# Minibinder design against a DUF3848 domain-containing protein from Eubacteriales

Target sequence: MTNEEMMRQLYERMAAEQQKYKAWLLEQPPNVILDNACKYTVREDIVMEMEVLKLTDAQAAALLRSRTPLADVYRAWEQAETHHMDDVRDVIEARADTVIQAEKEKGQREER

Starting binder: SLTLKETLKILFPIFKQRADDLHYEVKQTEDGKDKKEVGKATFAFAVLKNIAELLTLHIELNE

In silico complex, binder last:
């Protein structure tokens, strides 16, 4: 199977996965639709990126081993995003430290 | 006064157009100046566009 054929099959499988997920969401109560809107959007972005992304033969073949490559990639994305709260804590601390340092420099200058 | 479905149908193209405009800006922003801020805004409007579409379709299925 050529790289072009694998990439087409991968896109089609992911697009079909997304369409099945959409059909399920449409049957759910509005609060469930809202709760899943971000996930739906991330999955949509993954499918859209597959239209332009260039994978090696090995990468494409690896993803095609799964019947649900979209869910697999989303799960990997979700796990990478799990560090988001760690990043938020780091930013809070970094901004606080910046303000503390600026106050020390201002105070040292004024003490003279 | 507008129904919920009518409101969502008005909002969908607005959110979509804003997401598309921001996505175009990200592609035109070389060296990533404010790419992080534009990328967040792009995603937010994409979510809003999808909410409007999914809820509209859900309502139509139950009519």
């Amino acid at each position: 199977m050529t790289n072009e054929e694998m990439m087409r099959q991968l896109y089609e499988r992911m697009a079909a996965e997304q369409q099945k997920y959409k059909a399920w969401l449409l049957e759910q109560p509005p609060n469930v639709i809202l709760d899943n809107a971000c996930k739906y959007t991330v999955r949509e972005d993954i499918v859209m990126e597959m239209e332009v992304l260039k994978l090696t033969d090995a990468q494409a073949a690896a993803l095609l081993r799964s019947r649900t490559p979209l869910a697999d990639v989303y799960r990997a994305w979700e796990q990478a995003e799990t560090h988001h709260m760690d990043d938020v804590r780091d930013v809070i601390e970094a901004r606080a430290d910046t303000v503390i340092q600026a106050e020390k420099e201002k105070g040292q200058r004024e003490e003279r | 006064s507008l129904t919920l479905k009518e409101t969502l149908k008005i909002l969908f193209p607005i959110f979509k157009q804003r997401a598309d405009d921001l996505h175009y800006e990200v592609k035109q922003t070389e060296d990533g100046k404010d790419k992080k801020e534009v990328g967040k805004a792009t995603f937010a409007f994409a979510v809003l566009k999808n909410i409007a579409e999914l809820l509209t379709l859900h309502i139509e299925l139950n009519e």

All structures and binding outcomes here are computational predictions, and none was measured.

## 1. F12Y and H23R

The binder's Phe12 and His23, both in helix 1, had no stable contact with the target. Editing them was predicted to improve binding, and this variant became the best design so far. Tyr12 stayed out of contact, but Arg23 formed a salt bridge with target Asp45, and binder Glu53 gained one with target Lys22. These charge pairs probably helped, although neither edit was tested alone.

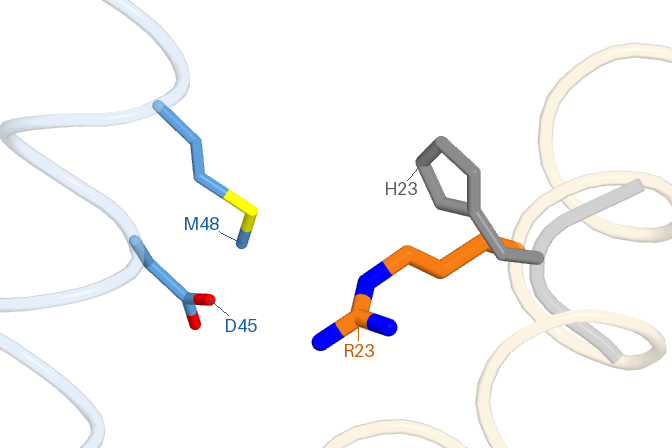
H23R near target Asp45 and Met48, with the old side chain gray, the new one orange and target residues blue. Here and below, any dashes link polar atoms that lie close in one sampled model; the description keeps to bonds found in a majority of the models.

## 2. E53P

Binder Glu53, in helix 2, held the salt bridge to target Lys22. With proline there, the modelled interaction became much weaker, and no reliable pose emerged. Proline removes both the charge and a backbone hydrogen-bond donor, so it may have distorted the main binding helix.

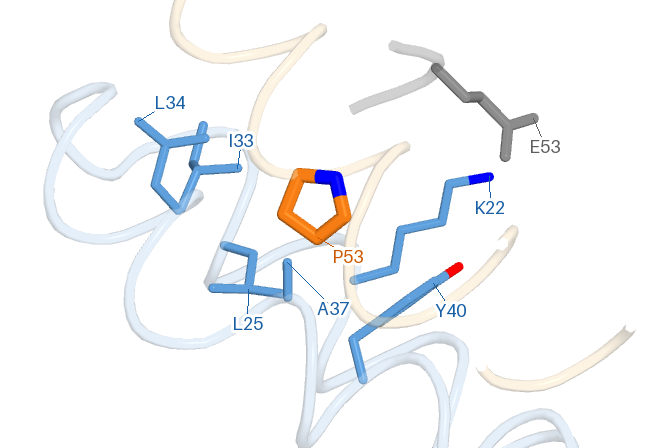
E53P laid onto the earlier design's pose, near target Lys22, Ile33 and Tyr40.

## 3. F43Y, A46G and E53K

In helix 2, Phe43 rested against target Cys38, Thr41 and Val42, Ala46 grazed target Thr41, and Glu53 paired with target Lys22. The variant was a far poorer predicted binder and could not be placed with confidence. Lys53 could repel Lys22, glycine could loosen the helix, and tyrosine's hydroxyl might fit badly, but these effects could not be separated.

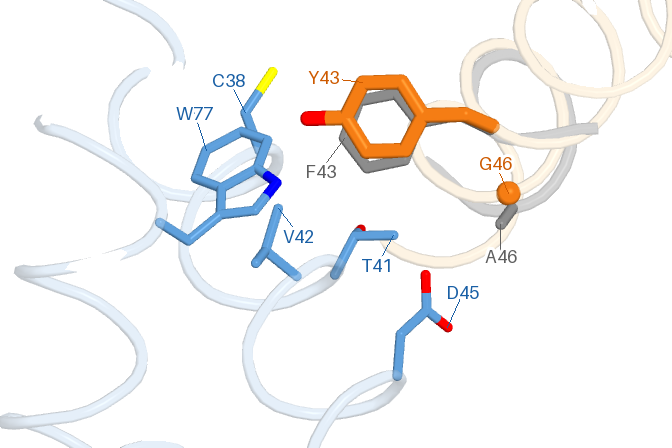
F43Y and A46G near target Cys38, Thr41, Val42 and Trp77.

## 4. F43M, N50Y and H58N

These edits spanned the binding face. Phe43 covered the target's Cys38 patch, while Asn50 touched target Tyr40 and hydrogen-bonded to Thr41 and Glu44. His58 bonded to the target backbone at Leu26 and Gln28 and lay against Pro30 and Ile33. Together the edits were predicted to impair binding severely, leaving the pose uncertain. Tyrosine may have been too bulky at 50, or asparagine too short at 58.

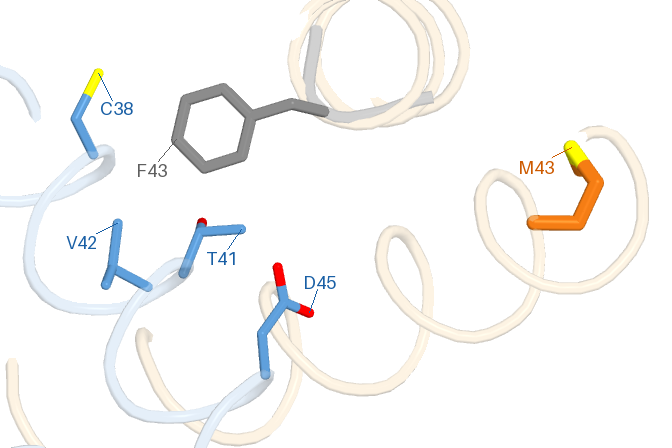
F43M laid onto the earlier design's pose, near target Cys38, Thr41 and Val42.

## 5. L54A and L55K

Binder Leu54 nestled among target Lys22, Leu26, Ile33 and Tyr40, and Leu55 met target Pro30 and Ile33. Replacing both was predicted to be very harmful, and no dependable complex was found. Shrinking one leucine and swapping the other for a charge probably stripped away hydrophobic contact around Ile33.

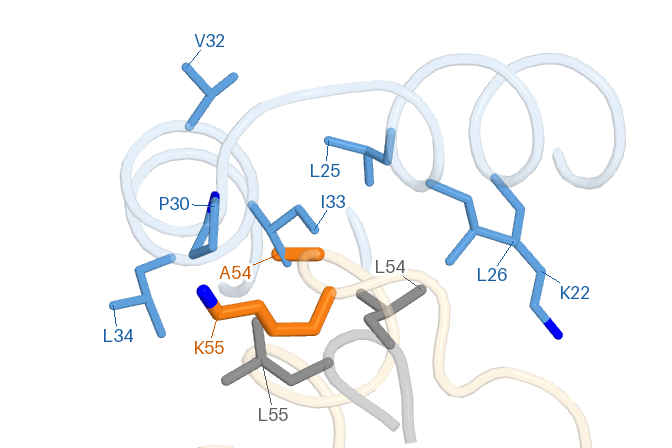
L54A and L55K laid onto the earlier design's pose, near target Leu26, Pro30 and Ile33.

## 6. N50R

Binder Asn50 sat mid-interface against target Tyr40, hydrogen-bonded to Thr41 and Glu44. This edit alone made the modelled interaction far weaker, with no trustworthy pose. Although arginine could in principle pair with Glu44, the site appeared to need a compact polar side chain.

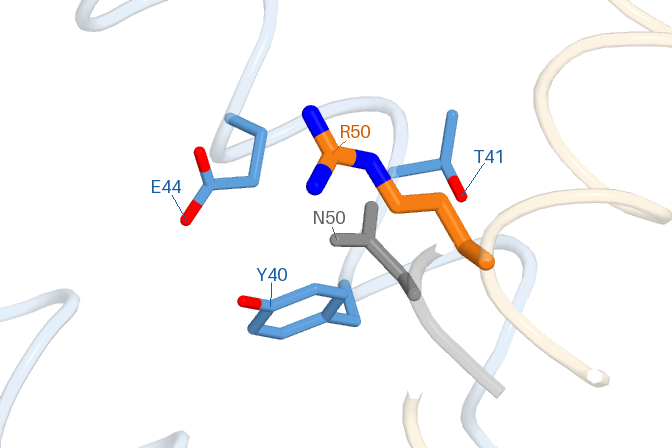
N50R near target Tyr40, Thr41 and Glu44.

## 7. D20S and L61K

Asp20 in helix 1 made no lasting target contact, and Leu61, near the end of helix 2, touched target Leu26. The edits were predicted to be harmless but brought no gain, so they were not kept. Ser20 remained out of contact, while Lys61 formed a salt bridge with target Glu27. Binder positions 54 and 61 both lost contact with Leu26, which may have offset the new bridge.

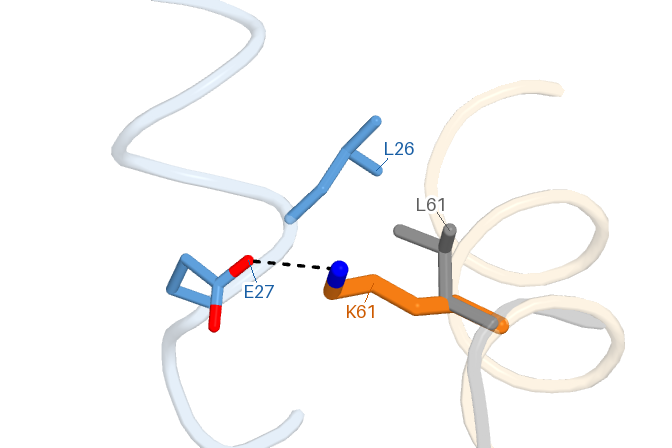
L61K near target Leu26 and Glu27.

## 8. Q17E, R23Y and H58K

Binder Gln17 was off the interface, Arg23 paired with target Asp45, and His58 held the target's Leu26 and Gln28 backbone while touching Pro30 and Ile33. This variant was a much poorer predicted binder. Neither Glu17 nor Tyr23 engaged the target, and Lys58 kept the backbone bonds without histidine's packing. Binder Lys49 and Asn50 also lost target Glu44, and Glu53 lost Lys22. The damage was widespread and could not be traced to one edit.

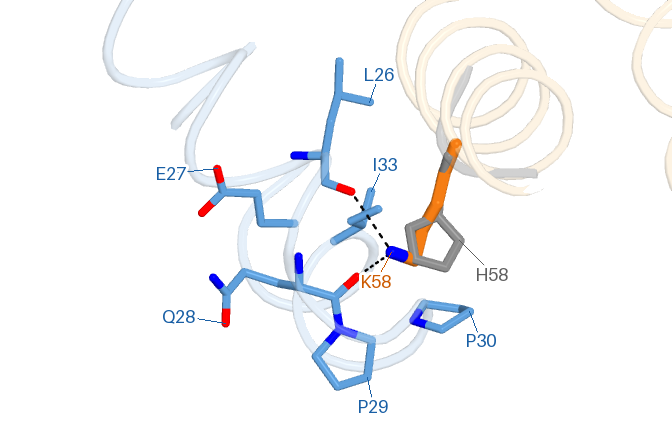
H58K near target Leu26, Gln28, Pro30 and Ile33.

## 9. K49L, E53Q and L57R

Binder Lys49 and Glu53 formed salt bridges with target Glu44 and Lys22 respectively, and Leu57 leaned on target Leu26. Predicted binding fell sharply. Arg57 still reached Leu26, but Leu49 and Gln53 made no steady contact. The binder's Arg23 also lost target Asp45, Phe43 lost Cys38, and Asn50 lost Glu44. Removing charge pairs while adding a cation near Lys22 may have unsettled the interface.

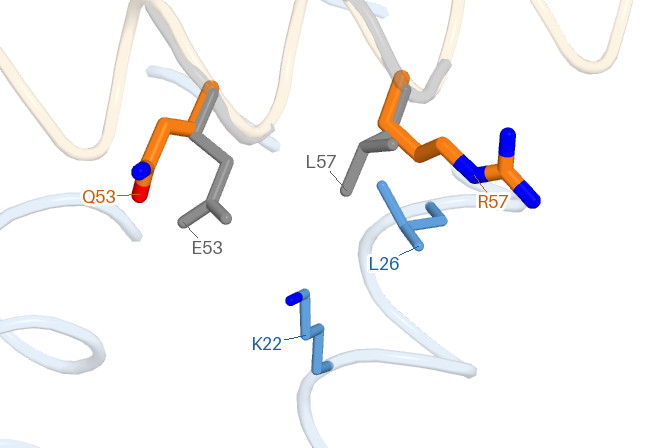
L57R and E53Q near target Lys22 and Leu26.

## 10. K49Y

This edit replaced only binder Lys49, the salt-bridge partner of target Glu44. The modelled interaction was essentially unchanged, and the edit was not adopted. Tyr49 merely brushed target Met48, and binder Asn50 lost its hydrogen bond to Glu44. The bonds to Glu44 therefore seemed dispensable, suggesting that their loss alone did not explain the declines in variants 8 and 9.

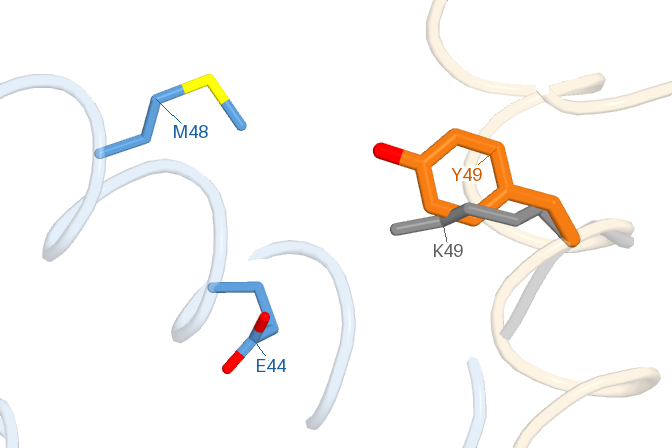
K49Y near target Glu44 and Met48.

## 11. L57Y

Binder Leu57 lay against target Leu26. Tyrosine in its place was predicted to impair binding. Tyr57 still touched Leu26, so the contacts did not explain the decline, though the larger ring may have fitted less comfortably.

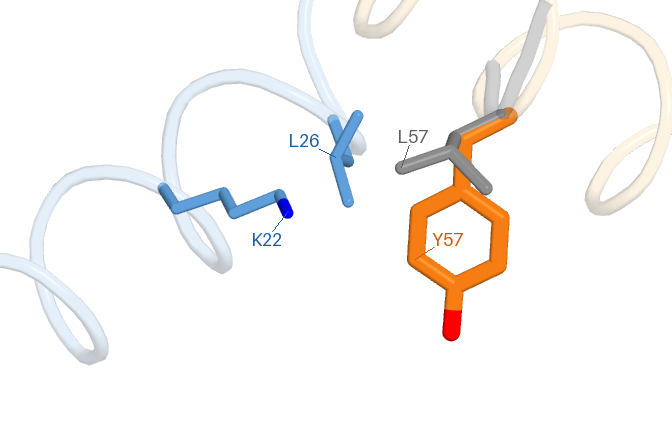
L57Y near target Lys22 and Leu26.

## 12. F43M, L54E and L55F

Binder Phe43 covered the target's Cys38 patch, while Leu54 and Leu55 flanked target Ile33. The edits were predicted to be highly harmful, and the binder found no convincing position. A carboxylate in the largely nonpolar site of Leu54 was a plausible cause, but the other edits may have contributed.

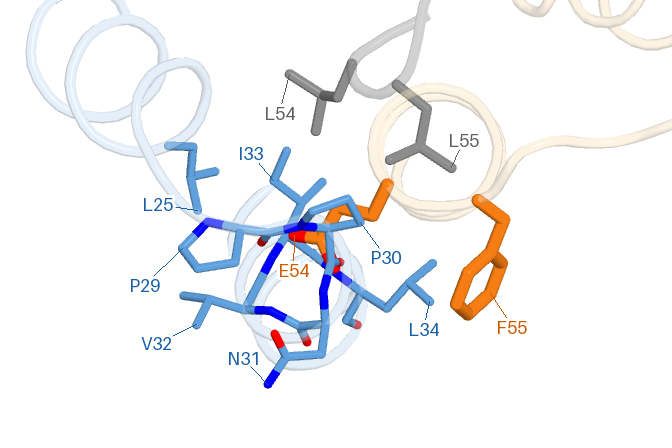
L54E and L55F laid onto the earlier design's pose, near target Pro30, Ile33 and Leu34.

## 13. G32P

Binder Gly32, early in helix 2, had no stable target contact. The proline variant was a better predicted binder and became the best design so far. Pro32 did not touch the target either, so the contacts offered no explanation. Proline is often tolerated at the start of a helix and may have stiffened the backbone there.

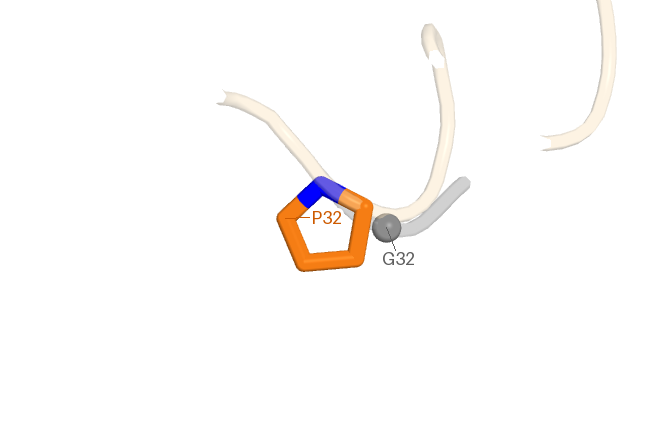
G32P, with no target residue close enough to be drawn.

## 14. K49L, L55A and H58F

Binder Lys49 paired with target Glu44. Leu55 and His58 shared target Pro30 and Ile33, and His58 also bonded to the target backbone. The modelled interaction became far weaker, with no credible pose. Since position 49 had tolerated tyrosine, the likelier causes were alanine's smaller surface and phenylalanine's inability to replace histidine's hydrogen bonds.

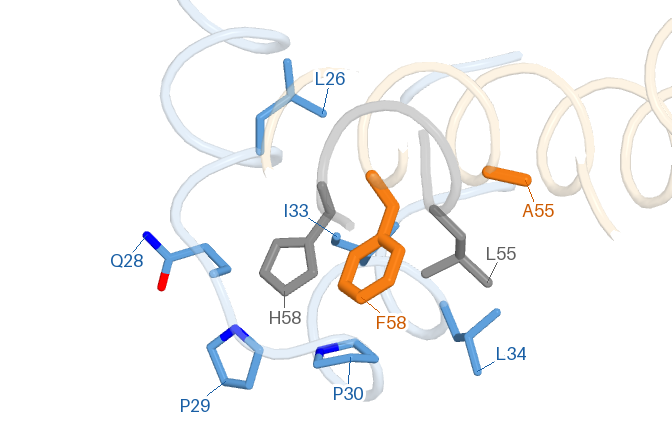
H58F and L55A laid onto the earlier design's pose, near target Leu26, Gln28, Pro30 and Ile33.

## 15. K40E, T42R and N62Q

The binder's Lys40, Thr42 and Asn62, all in helix 2, lacked persistent target contacts. Editing them was predicted to improve binding, and all three edits joined the best design so far. Arg42 formed a salt bridge with target Asp45, while Glu40 and Gln62 stayed out of contact. The bridge was the most evident explanation, though T42R was not isolated.

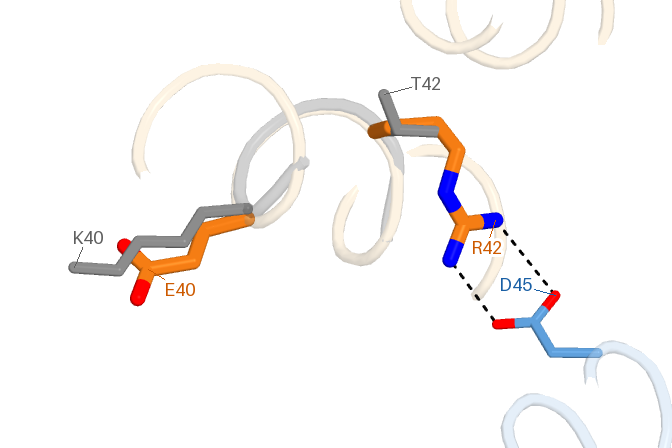
T42R and K40E, with target Asp45.

## 16. V47T, K49R and L54P

Binder Val47 contacted target Ala37, Cys38 and Thr41, Lys49 paired with target Glu44, and Leu54 filled the site between target Lys22, Leu26, Ile33 and Tyr40. This was a far poorer predicted binder. Arg49 kept the salt bridge, but Thr47 lost Thr41, and Pro54 reached only Leu26 and Ile33. Further along, binder His58 lost Ile33 and its bond to Leu26, and Leu61 lost Leu26 too. That pattern suggested that proline had disturbed the end of the helix.

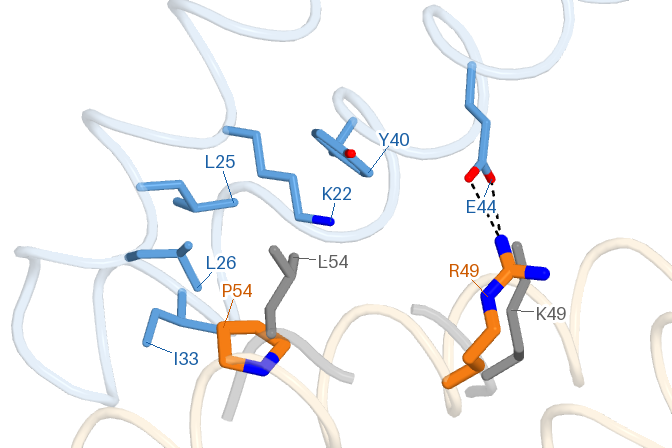
L54P and K49R near target Leu26, Ile33, Tyr40 and Glu44.

## 17. F43V and L55I

Binder Phe43 lay over target Cys38, Thr41 and Val42, and Leu55 touched target Pro30 and Ile33. The pair of edits was predicted to be harmful. Ile55 preserved leucine's contacts, whereas Val43 no longer engaged the target. Valine was probably too short, although the edits were not tested separately.

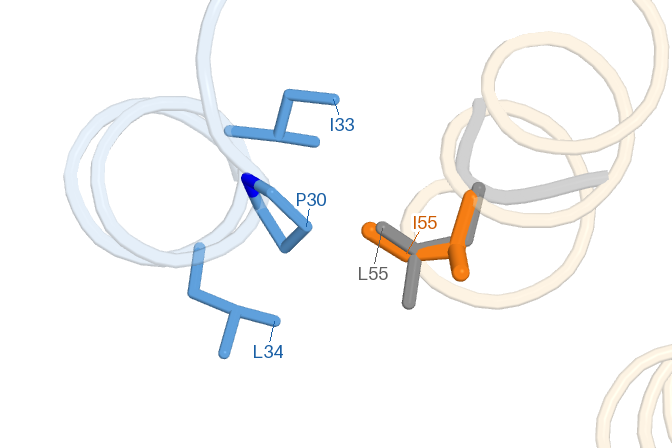
L55I near target Pro30, Ile33 and Leu34.

## The final design and what the target wants

Variant 15 was the best overall, carrying F12Y, H23R, G32P, K40E, T42R and N62Q. It was a much better predicted binder than the start, with a confidently modelled interface.

Final binder: SLTLKETLKILYPIFKQRADDLRYEVKQTEDPKDKKEVGEARFAFAVLKNIAELLTLHIELQE

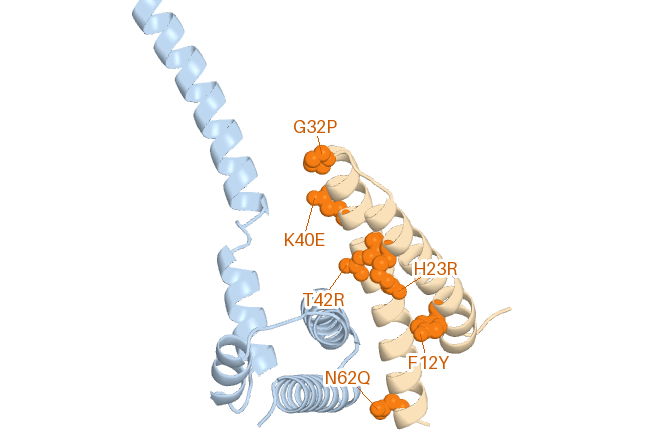
The final complex, with the target pale blue, the binder pale orange and side chains that differ from the start as orange spheres.

The predictions favored an unbroken helix 2 with its original hydrophobic face. Large nonpolar side chains suited both ends: Phe43 over target Cys38, Thr41 and Val42, and Leu54, Leu55 and Leu57 around target Leu26, Pro30 and Ile33. Between them, binder Val47 and the unedited Ile51 covered the region of target Ala37. Compact, polar Asn50 suited target Tyr40 and Thr41, and His58 combined packing with hydrogen bonds to the target's backbone.

Complementary charges at the margins also appeared favorable, with binder Glu53 facing target Lys22 and a binder arginine facing Asp45. Arg42 filled that role in the final interface, where the earlier Arg23 bridge no longer appeared. Positions 49 and 61 tolerated some change.

The predictions argued against proline within the binding stretch of helix 2, arginine at 50 and tyrosine at 57. Combined edits also cautioned, less conclusively, against shrinking Phe43, replacing His58, or putting small or charged residues at 54 and 55.